Biochemist: The target is a DUF1830 domain-containing protein from Gloeothece: MTQIFSPPGTDTSQQILCCYCNDTEQTIIARITNLNQRDCERVIFPKECFFFNVPPDAKLEIYRQSIIGVIEDVIPCVELQTS

The starting binder is a nanobody, numbered sequentially along its chain: QVQLQESGGGLVQAGGSLRLSCAASGNTFAILVDGWYRQAPGKEREFVAGIYREDTRYADSVKGRFTISRDNAKNTVYLQMNSLKPEDTAVYYCAALIREDFITYWGQGTQVTVSS

Folding the sequences together gives this model.
């Protein structure tokens, strides 16, 4: 069953529906940032897709393990918009 | 720093059960996510089960047969493995992902062998 996450306290009038899929075999950590409130943190298990509603100027920070250590990717949420 | 020690592996006949334990020591309050992985000979390490607070996730191949649980008082994570199949034969590793820097720590593994 797919659940859609909405950060608490955000204005729903200008939100976009986003999706990020963890195509790897490792657990990754996602943070929704650039909100008008505190950042939201989510665990995304292997092969799991994360659906979320955020304002268009929000960003998704992805933390994953690599051979050289933890890598952070910062993705503008508009790039993850499903529709 | 977190150290993980698996136990409970062994030889079991198909259809049998085993319970794996993963005892954590060191900076255990920093553990964000606990998980079990396995690696069969000639294959890549694969995800088996994970637990984050009350949220659990299982690989499709073990869903309904395996159960992950956590005893916070003992800093121990369990994997109850029921209805075991020869395909479950692998070295099982526990993993702990640490909130501070998101580094994953691994145990040294415990062998599970399921005979037909």
């Amino acid at each position: 069953m797919t659940q859609i996450f909405s950060p608490p306290g955000t204005d729903t009038s200008q939100q976009i529906l986003c999706c990020y899929c963890n195509d790897t075999e490792q657990t990754i950590i996602a943070r929704i940032t650039n909100l008008n409130q505190r950042d939201c943190e989510r665990v995304i298990f292997p092969k799991e897709c994360f659906f979320f509603n955020v304002p268009p100027d929000a960003k998704l920070e992805i933390y994953r393990q690599s051979i050289i250590g933890v890598i952070e990717d910062v993705i503008p949420c508009v790039e993850l918009q499903t529709s | 720093q977190v150290q993980l020690q698996e136990s409970g592996g062994g030889l079991v006949q198909a259809g049998g059960s085993l319970r794996l334990s993963c005892a954590a020591s060191g900076n255990t309050f920093a553990i964000l996510v606990d998980g079990w992985y396995r690696q069969a000979p000639g294959k890549e390490r694969e995800f088996v089960a994970g637990i984050y607070r009350e949220d659990t996730r299982y690989a499709d191949s073990v869903k309904g047969r395996f159960t992950i649980s956590r005893d916070n008082a003992k800093n121990t994570v369990y994997l109850q493995m029921n209805s075991l199949k020869p395909e479950d034969t692998a070295v099982y590793y526990c993993a702990a992902l640490i909130r501070e820097d998101f580094i994953t720590y691994w145990g040294q593994g415990t062998q599970v062998t399921v005979s037909s």

The structures and effects discussed here are computed predictions, with no binding measurements behind them.

True or false: with I103V, the binder no longer binds as well as the starting design, our first reference.

Structural biologist: False; it is predicted to bind about as well. Either side chain at this CDR3 position only grazes the target's Gln65 and Val70, so losing a methyl group probably costs little. Ile103 stays.

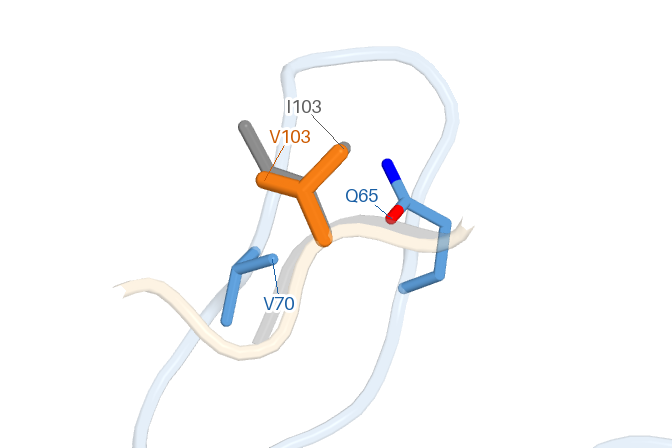
I103V beside target Gln65 and Val70, with the old side chain gray, the new one orange and target residues blue. Only one of the repeated predictions is pictured each time, with dashes for its possible hydrogen bonds; the text follows the consensus of the predictions, so the two can differ.

Biochemist: Would R99S/T104P strengthen the binder's grip?

Structural biologist: No, the predicted grip is far weaker, and no reliable pose emerges. In the reference's CDR3, Arg99 forms a salt bridge with target Glu41, and Thr104 makes a backbone hydrogen bond to target Gln65. Serine lacks the charge and proline constrains the backbone, so either could be responsible.

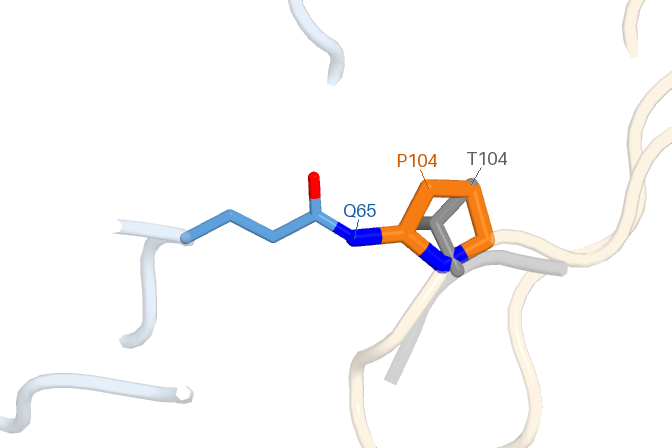
T104P with target Gln65.

Biochemist: Does L97I enhance binding?

Structural biologist: Yes, it enhances predicted binding and becomes the reference. Both CDR3 side chains rest on target Thr27 and Ile29. Elsewhere, binder Leu32 gains contact with target Glu41 and binder Val33 with Thr27, while binder Phe102 leaves Val70. Branching nearer the backbone may settle the neighboring residues better.

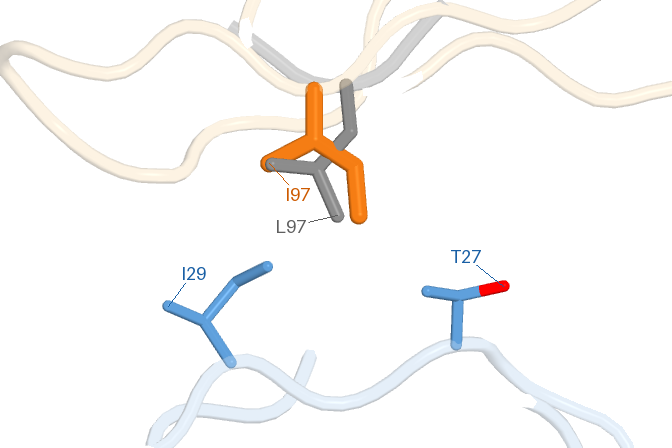
L97I with target Thr27 and Ile29.

Biochemist: Does Y52W/D55E represent an improvement?

Structural biologist: Yes, a predicted improvement, and both CDR2 replacements join the reference. Trp52 keeps tyrosine's contacts with target Val43 and Phe45 and extends to Arg42. Where Asp55 only brushes Phe45, the longer Glu55 forms a salt bridge with that same arginine. Either or both could provide the gain.

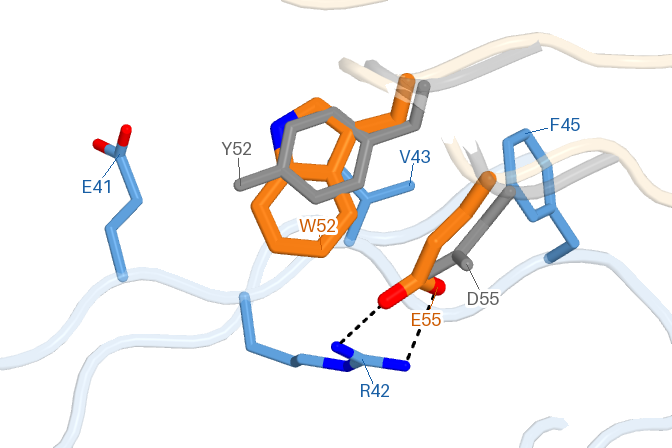
Y52W/D55E with target Glu41, Arg42, Val43 and Phe45.

Biochemist: True or false: I51G/I103F binds less well than the reference.

Structural biologist: False; modelled binding is about equal, and the reference stands. Position 51 in CDR2 hardly meets target Phe45 either way. Binder Phe103 lies more fully against target Gln65 and Val70 than isoleucine does, without a net benefit for the pair.

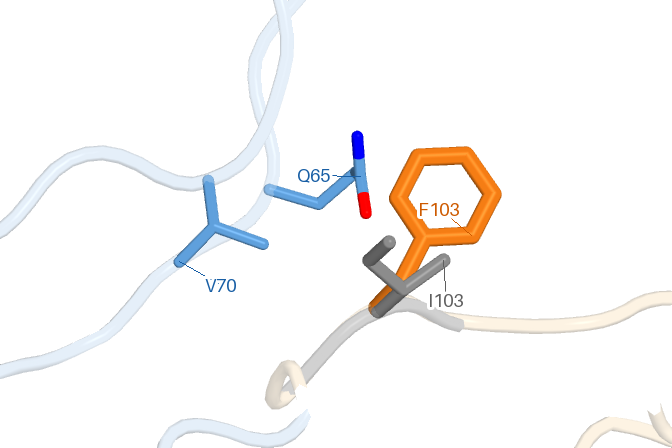
I103F with target Gln65 and Val70.

Biochemist: Would L32I tighten the grip?

Structural biologist: No, predicted binding stays roughly where it is, so Leu32 remains. This CDR1 leucine touches target Ile29, Glu41 and Val43, whereas isoleucine keeps only Ile29. A new hydrogen bond from binder Tyr37 to the target's Thr27 backbone may compensate.

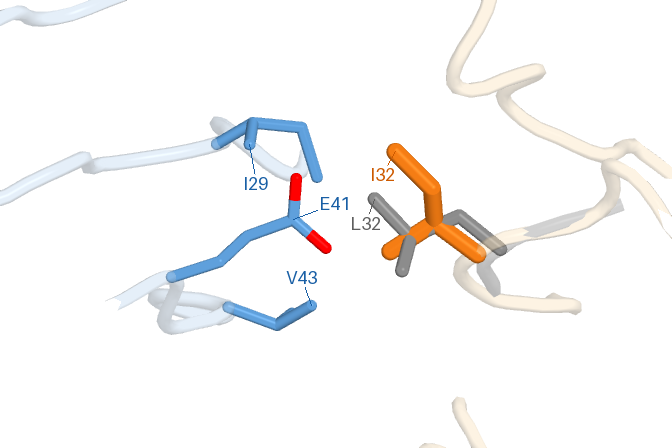
L32I with target Ile29, Glu41 and Val43.

Biochemist: Does the R57F/F102M mutant enhance binding?

Structural biologist: No, it reduces predicted binding. In CDR2, Phe57 still touches target Phe45 and Glu48 and removes a like charge near Arg42, but gives up arginine's salt bridge to Glu48. In CDR3, Met102 keeps target Ile29 and Tyr63 while trading Arg31 for Val70. Losing the bridge or the ring at 102 could explain the drop.

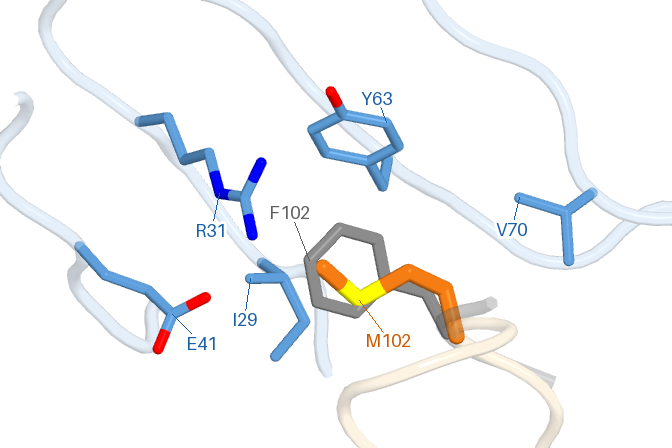
F102M with target Ile29, Arg31, Glu41, Tyr63 and Val70.

Biochemist: Is G50K an improvement?

Structural biologist: No, a large predicted regression. Gly50 in CDR2 scarcely touches target Phe45. Lysine presses against it and hydrogen-bonds to target Thr27, but binder Val33 loses both residues and framework Tyr37 loses its hydrogen bond to Thr27. The added side chain seems to crowd out its neighbors.

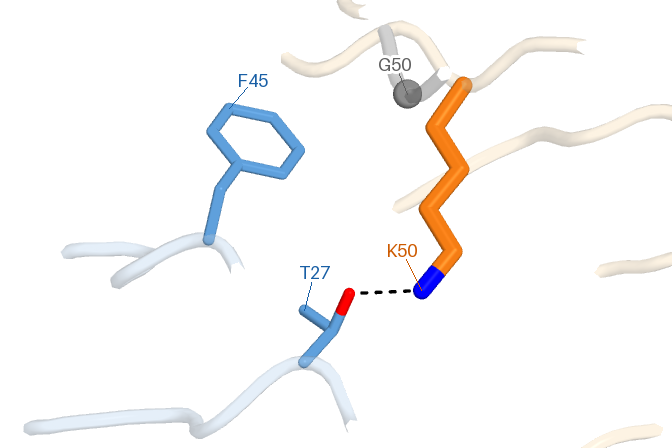
G50K with target Thr27 and Phe45.

Biochemist: True or false: with W52R/I97T, binding falls below the reference.

Structural biologist: True, it is predicted to bind far less well. Binder Arg52 keeps target Val43 but loses tryptophan's packing against Phe45 and Arg42, and sets a positive charge beside the latter. Binder Thr97 holds target Ile29 but loses Thr27. Both replacements remove hydrophobic surface, and both may contribute.

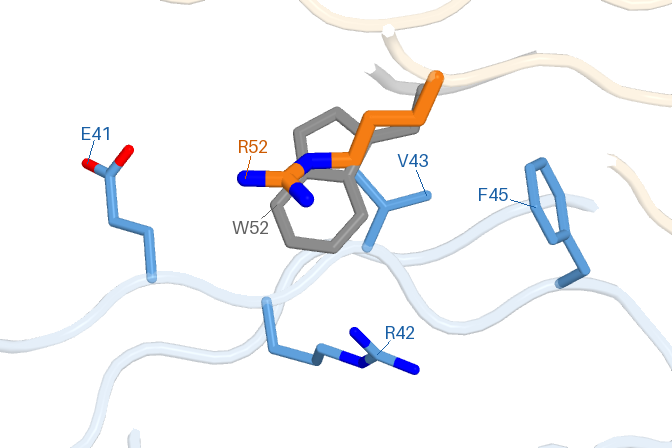
W52R with target Glu41, Arg42, Val43 and Phe45.

Biochemist: Would D101N strengthen the grip?

Structural biologist: No, computed binding hardly moves, and Asp101 stays. Both CDR3 side chains merely skim target Val70, suggesting that this charge matters little.

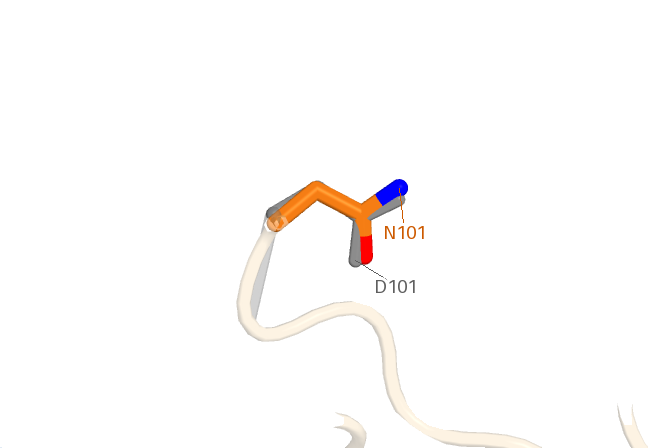
D101N, with no target residue close enough to draw.

Biochemist: Does F102W enhance binding?

Structural biologist: No, predicted binding is essentially unaltered. Tryptophan retains phenylalanine's contacts with target Ile29, Arg31 and Tyr63 and adds Val70. A larger ring apparently fits without helping, so the reference stands.

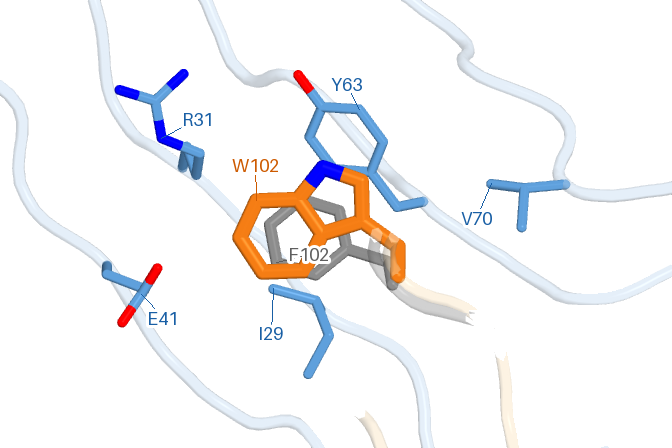
F102W with target Ile29, Arg31, Glu41, Tyr63 and Val70.

Biochemist: Does G50E represent an improvement?

Structural biologist: No, a severe regression in modelled binding. Like lysine, glutamate reaches target Thr27 and Phe45 at the expense of contacts made by binder Val33 and Tyr37. Opposite charges doing similar damage point to size as the problem.

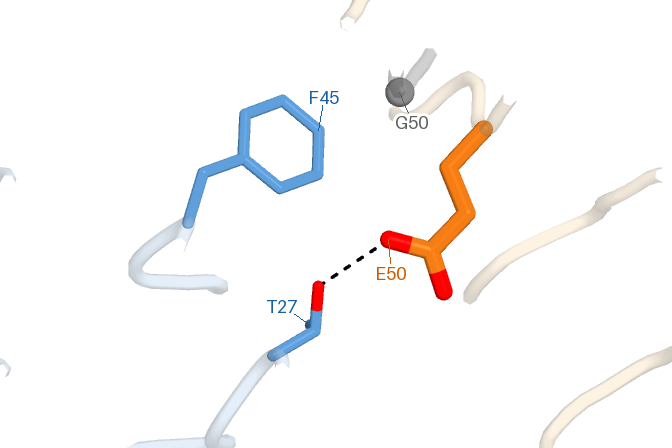
G50E with target Thr27 and Phe45.

Biochemist: True or false: G50S/D101N no longer binds as well as the reference.

Structural biologist: True, predicted binding is much poorer. Binder Asn101 still only skims target Val70 and is neutral alone, which implicates Ser50. Even this small side chain leans on target Phe45, while binder Val33 loses Val43 and Phe45, and binder Tyr37 loses its bond to Thr27.

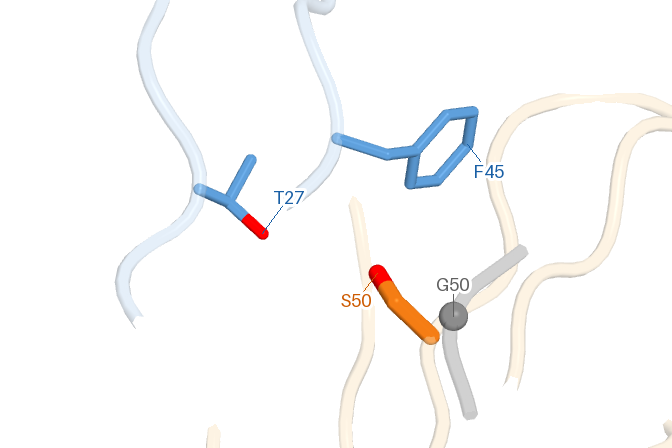
G50S with target Thr27 and Phe45.

Biochemist: Would I97P/F102L strengthen the hold on the target?

Structural biologist: No, it greatly weakens the predicted hold. Binder Pro97 gives up target Thr27 and Ile29 and finds no lasting partner. Binder Leu102 keeps target Tyr63 but exchanges Ile29 and Arg31 for Val70 and a backbone hydrogen bond to Gln65. Withdrawing both positions from Ile29 is plausibly costly.

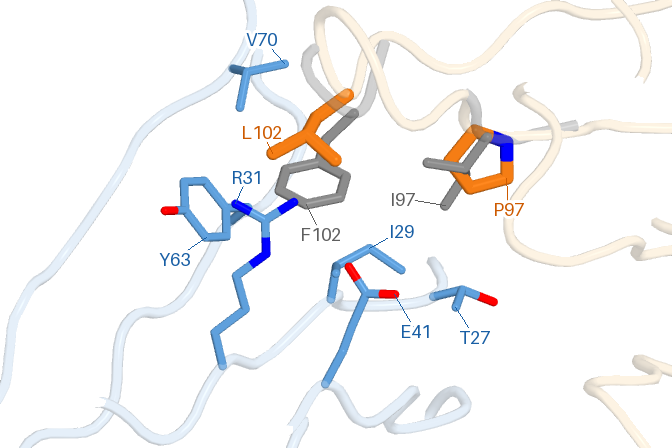
I97P/F102L with target Thr27, Ile29, Arg31, Glu41, Tyr63 and Val70.

Biochemist: Does the G50R/R57H mutant enhance binding?

Structural biologist: No, it sharply reduces predicted binding, and the pose is too uncertain to assign contacts. Arginine at 50 would fit the crowding explanation, although replacing binder Arg57 may also sacrifice its salt bridge to target Glu48.

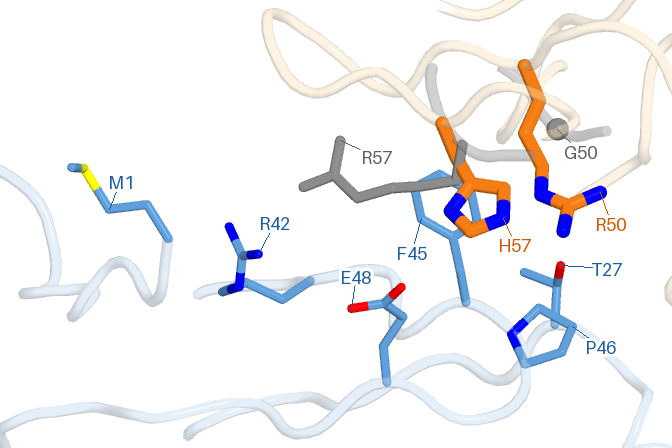
G50R/R57H with target Met1, Thr27, Arg42, Phe45, Pro46 and Glu48.

Biochemist: Is I97T/D101T an improvement?

Structural biologist: No, a major predicted regression. Binder Thr97 hydrogen-bonds to target Thr27 but leaves Ile29, while binder Thr101 grazes Gln65 instead of Val70. Target Glu41 loses binder Leu32 and Arg99, and binder Thr104 loses its backbone bond to Gln65. Both Thr97 mutants fare badly, hinting that polarity is unwelcome there, though neither isolates it.

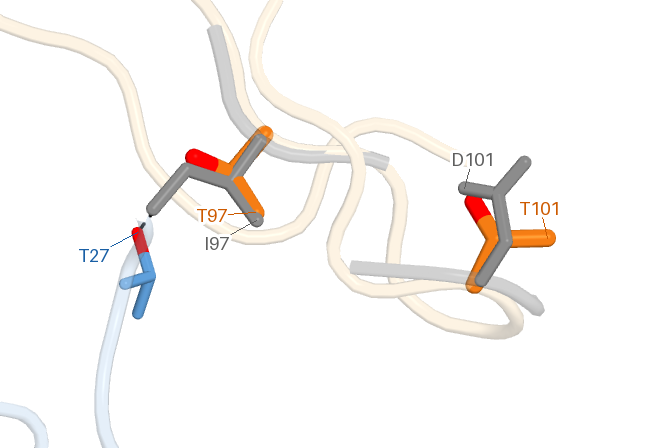
I97T/D101T with target Thr27, the old binder laid onto the new pose.

Biochemist: True or false: with D34N/F102Y, the binder binds less well than the reference.

Structural biologist: False; it is predicted to bind better, and both replacements are kept. Binder Tyr102 preserves the ring's contacts with target Ile29, Arg31 and Tyr63, adds Glu41, and hydrogen-bonds to Arg31 and Glu41. Position 34 in CDR1 has no stable target contact before or after. The new hydroxyl is the likelier cause, but an indirect contribution from Asn34 remains possible.

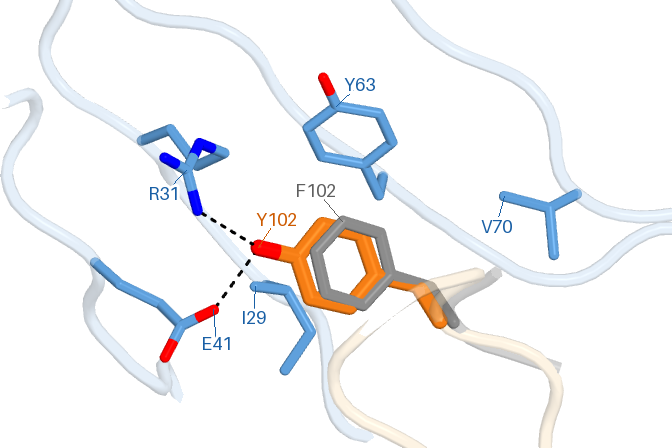
F102Y with target Ile29, Arg31, Glu41, Tyr63 and Val70.

Biochemist: Which design is best overall?

Structural biologist: The one carrying D34N/Y52W/D55E/L97I/F102Y, which has a confidently modelled interface and is predicted to bind far better than the start: QVQLQESGGGLVQAGGSLRLSCAASGNTFAILVNGWYRQAPGKEREFVAGIWREETRYADSVKGRFTISRDNAKNTVYLQMNSLKPEDTAVYYCAAIIREDYITYWGQGTQVTVSS

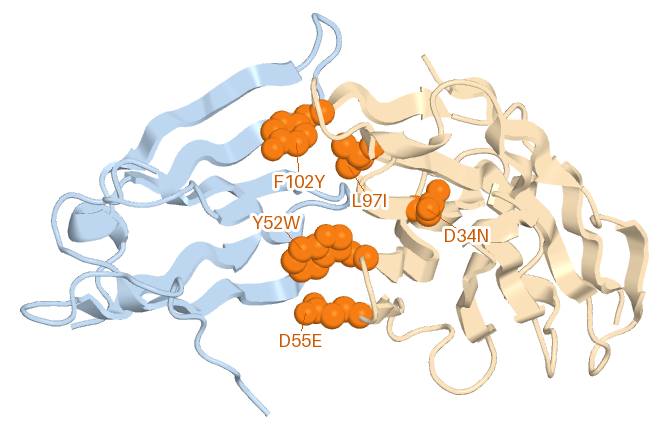
The final complex, with the target pale blue, the binder pale orange and side chains that differ from the start as orange spheres.

Biochemist: What does this target want from a binder?

Structural biologist: The predictions favor hydrophobic cover over target Ile29, Val43 and Phe45, supplied by the binder's aliphatic Leu32, Val33 and Ile97 and aromatic Phe47, Trp52 and Tyr102, with Arg57 also against Phe45. Around that patch they favor matched polar partners: binder Tyr37 for target Thr27, Glu55 for target Arg42, Arg99 for target Glu41, and Tyr102 for target Arg31 and Glu41. Binder positions 101 and 103 appear to tolerate conservative changes.

Above all, they favor keeping glycine at binder position 50, where even serine seems to displace useful contacts. They also argue against threonine or proline at 97, arginine at 52, nonaromatic residues at 102, and serine at 99 with proline at 104, although those warnings rest on paired replacements.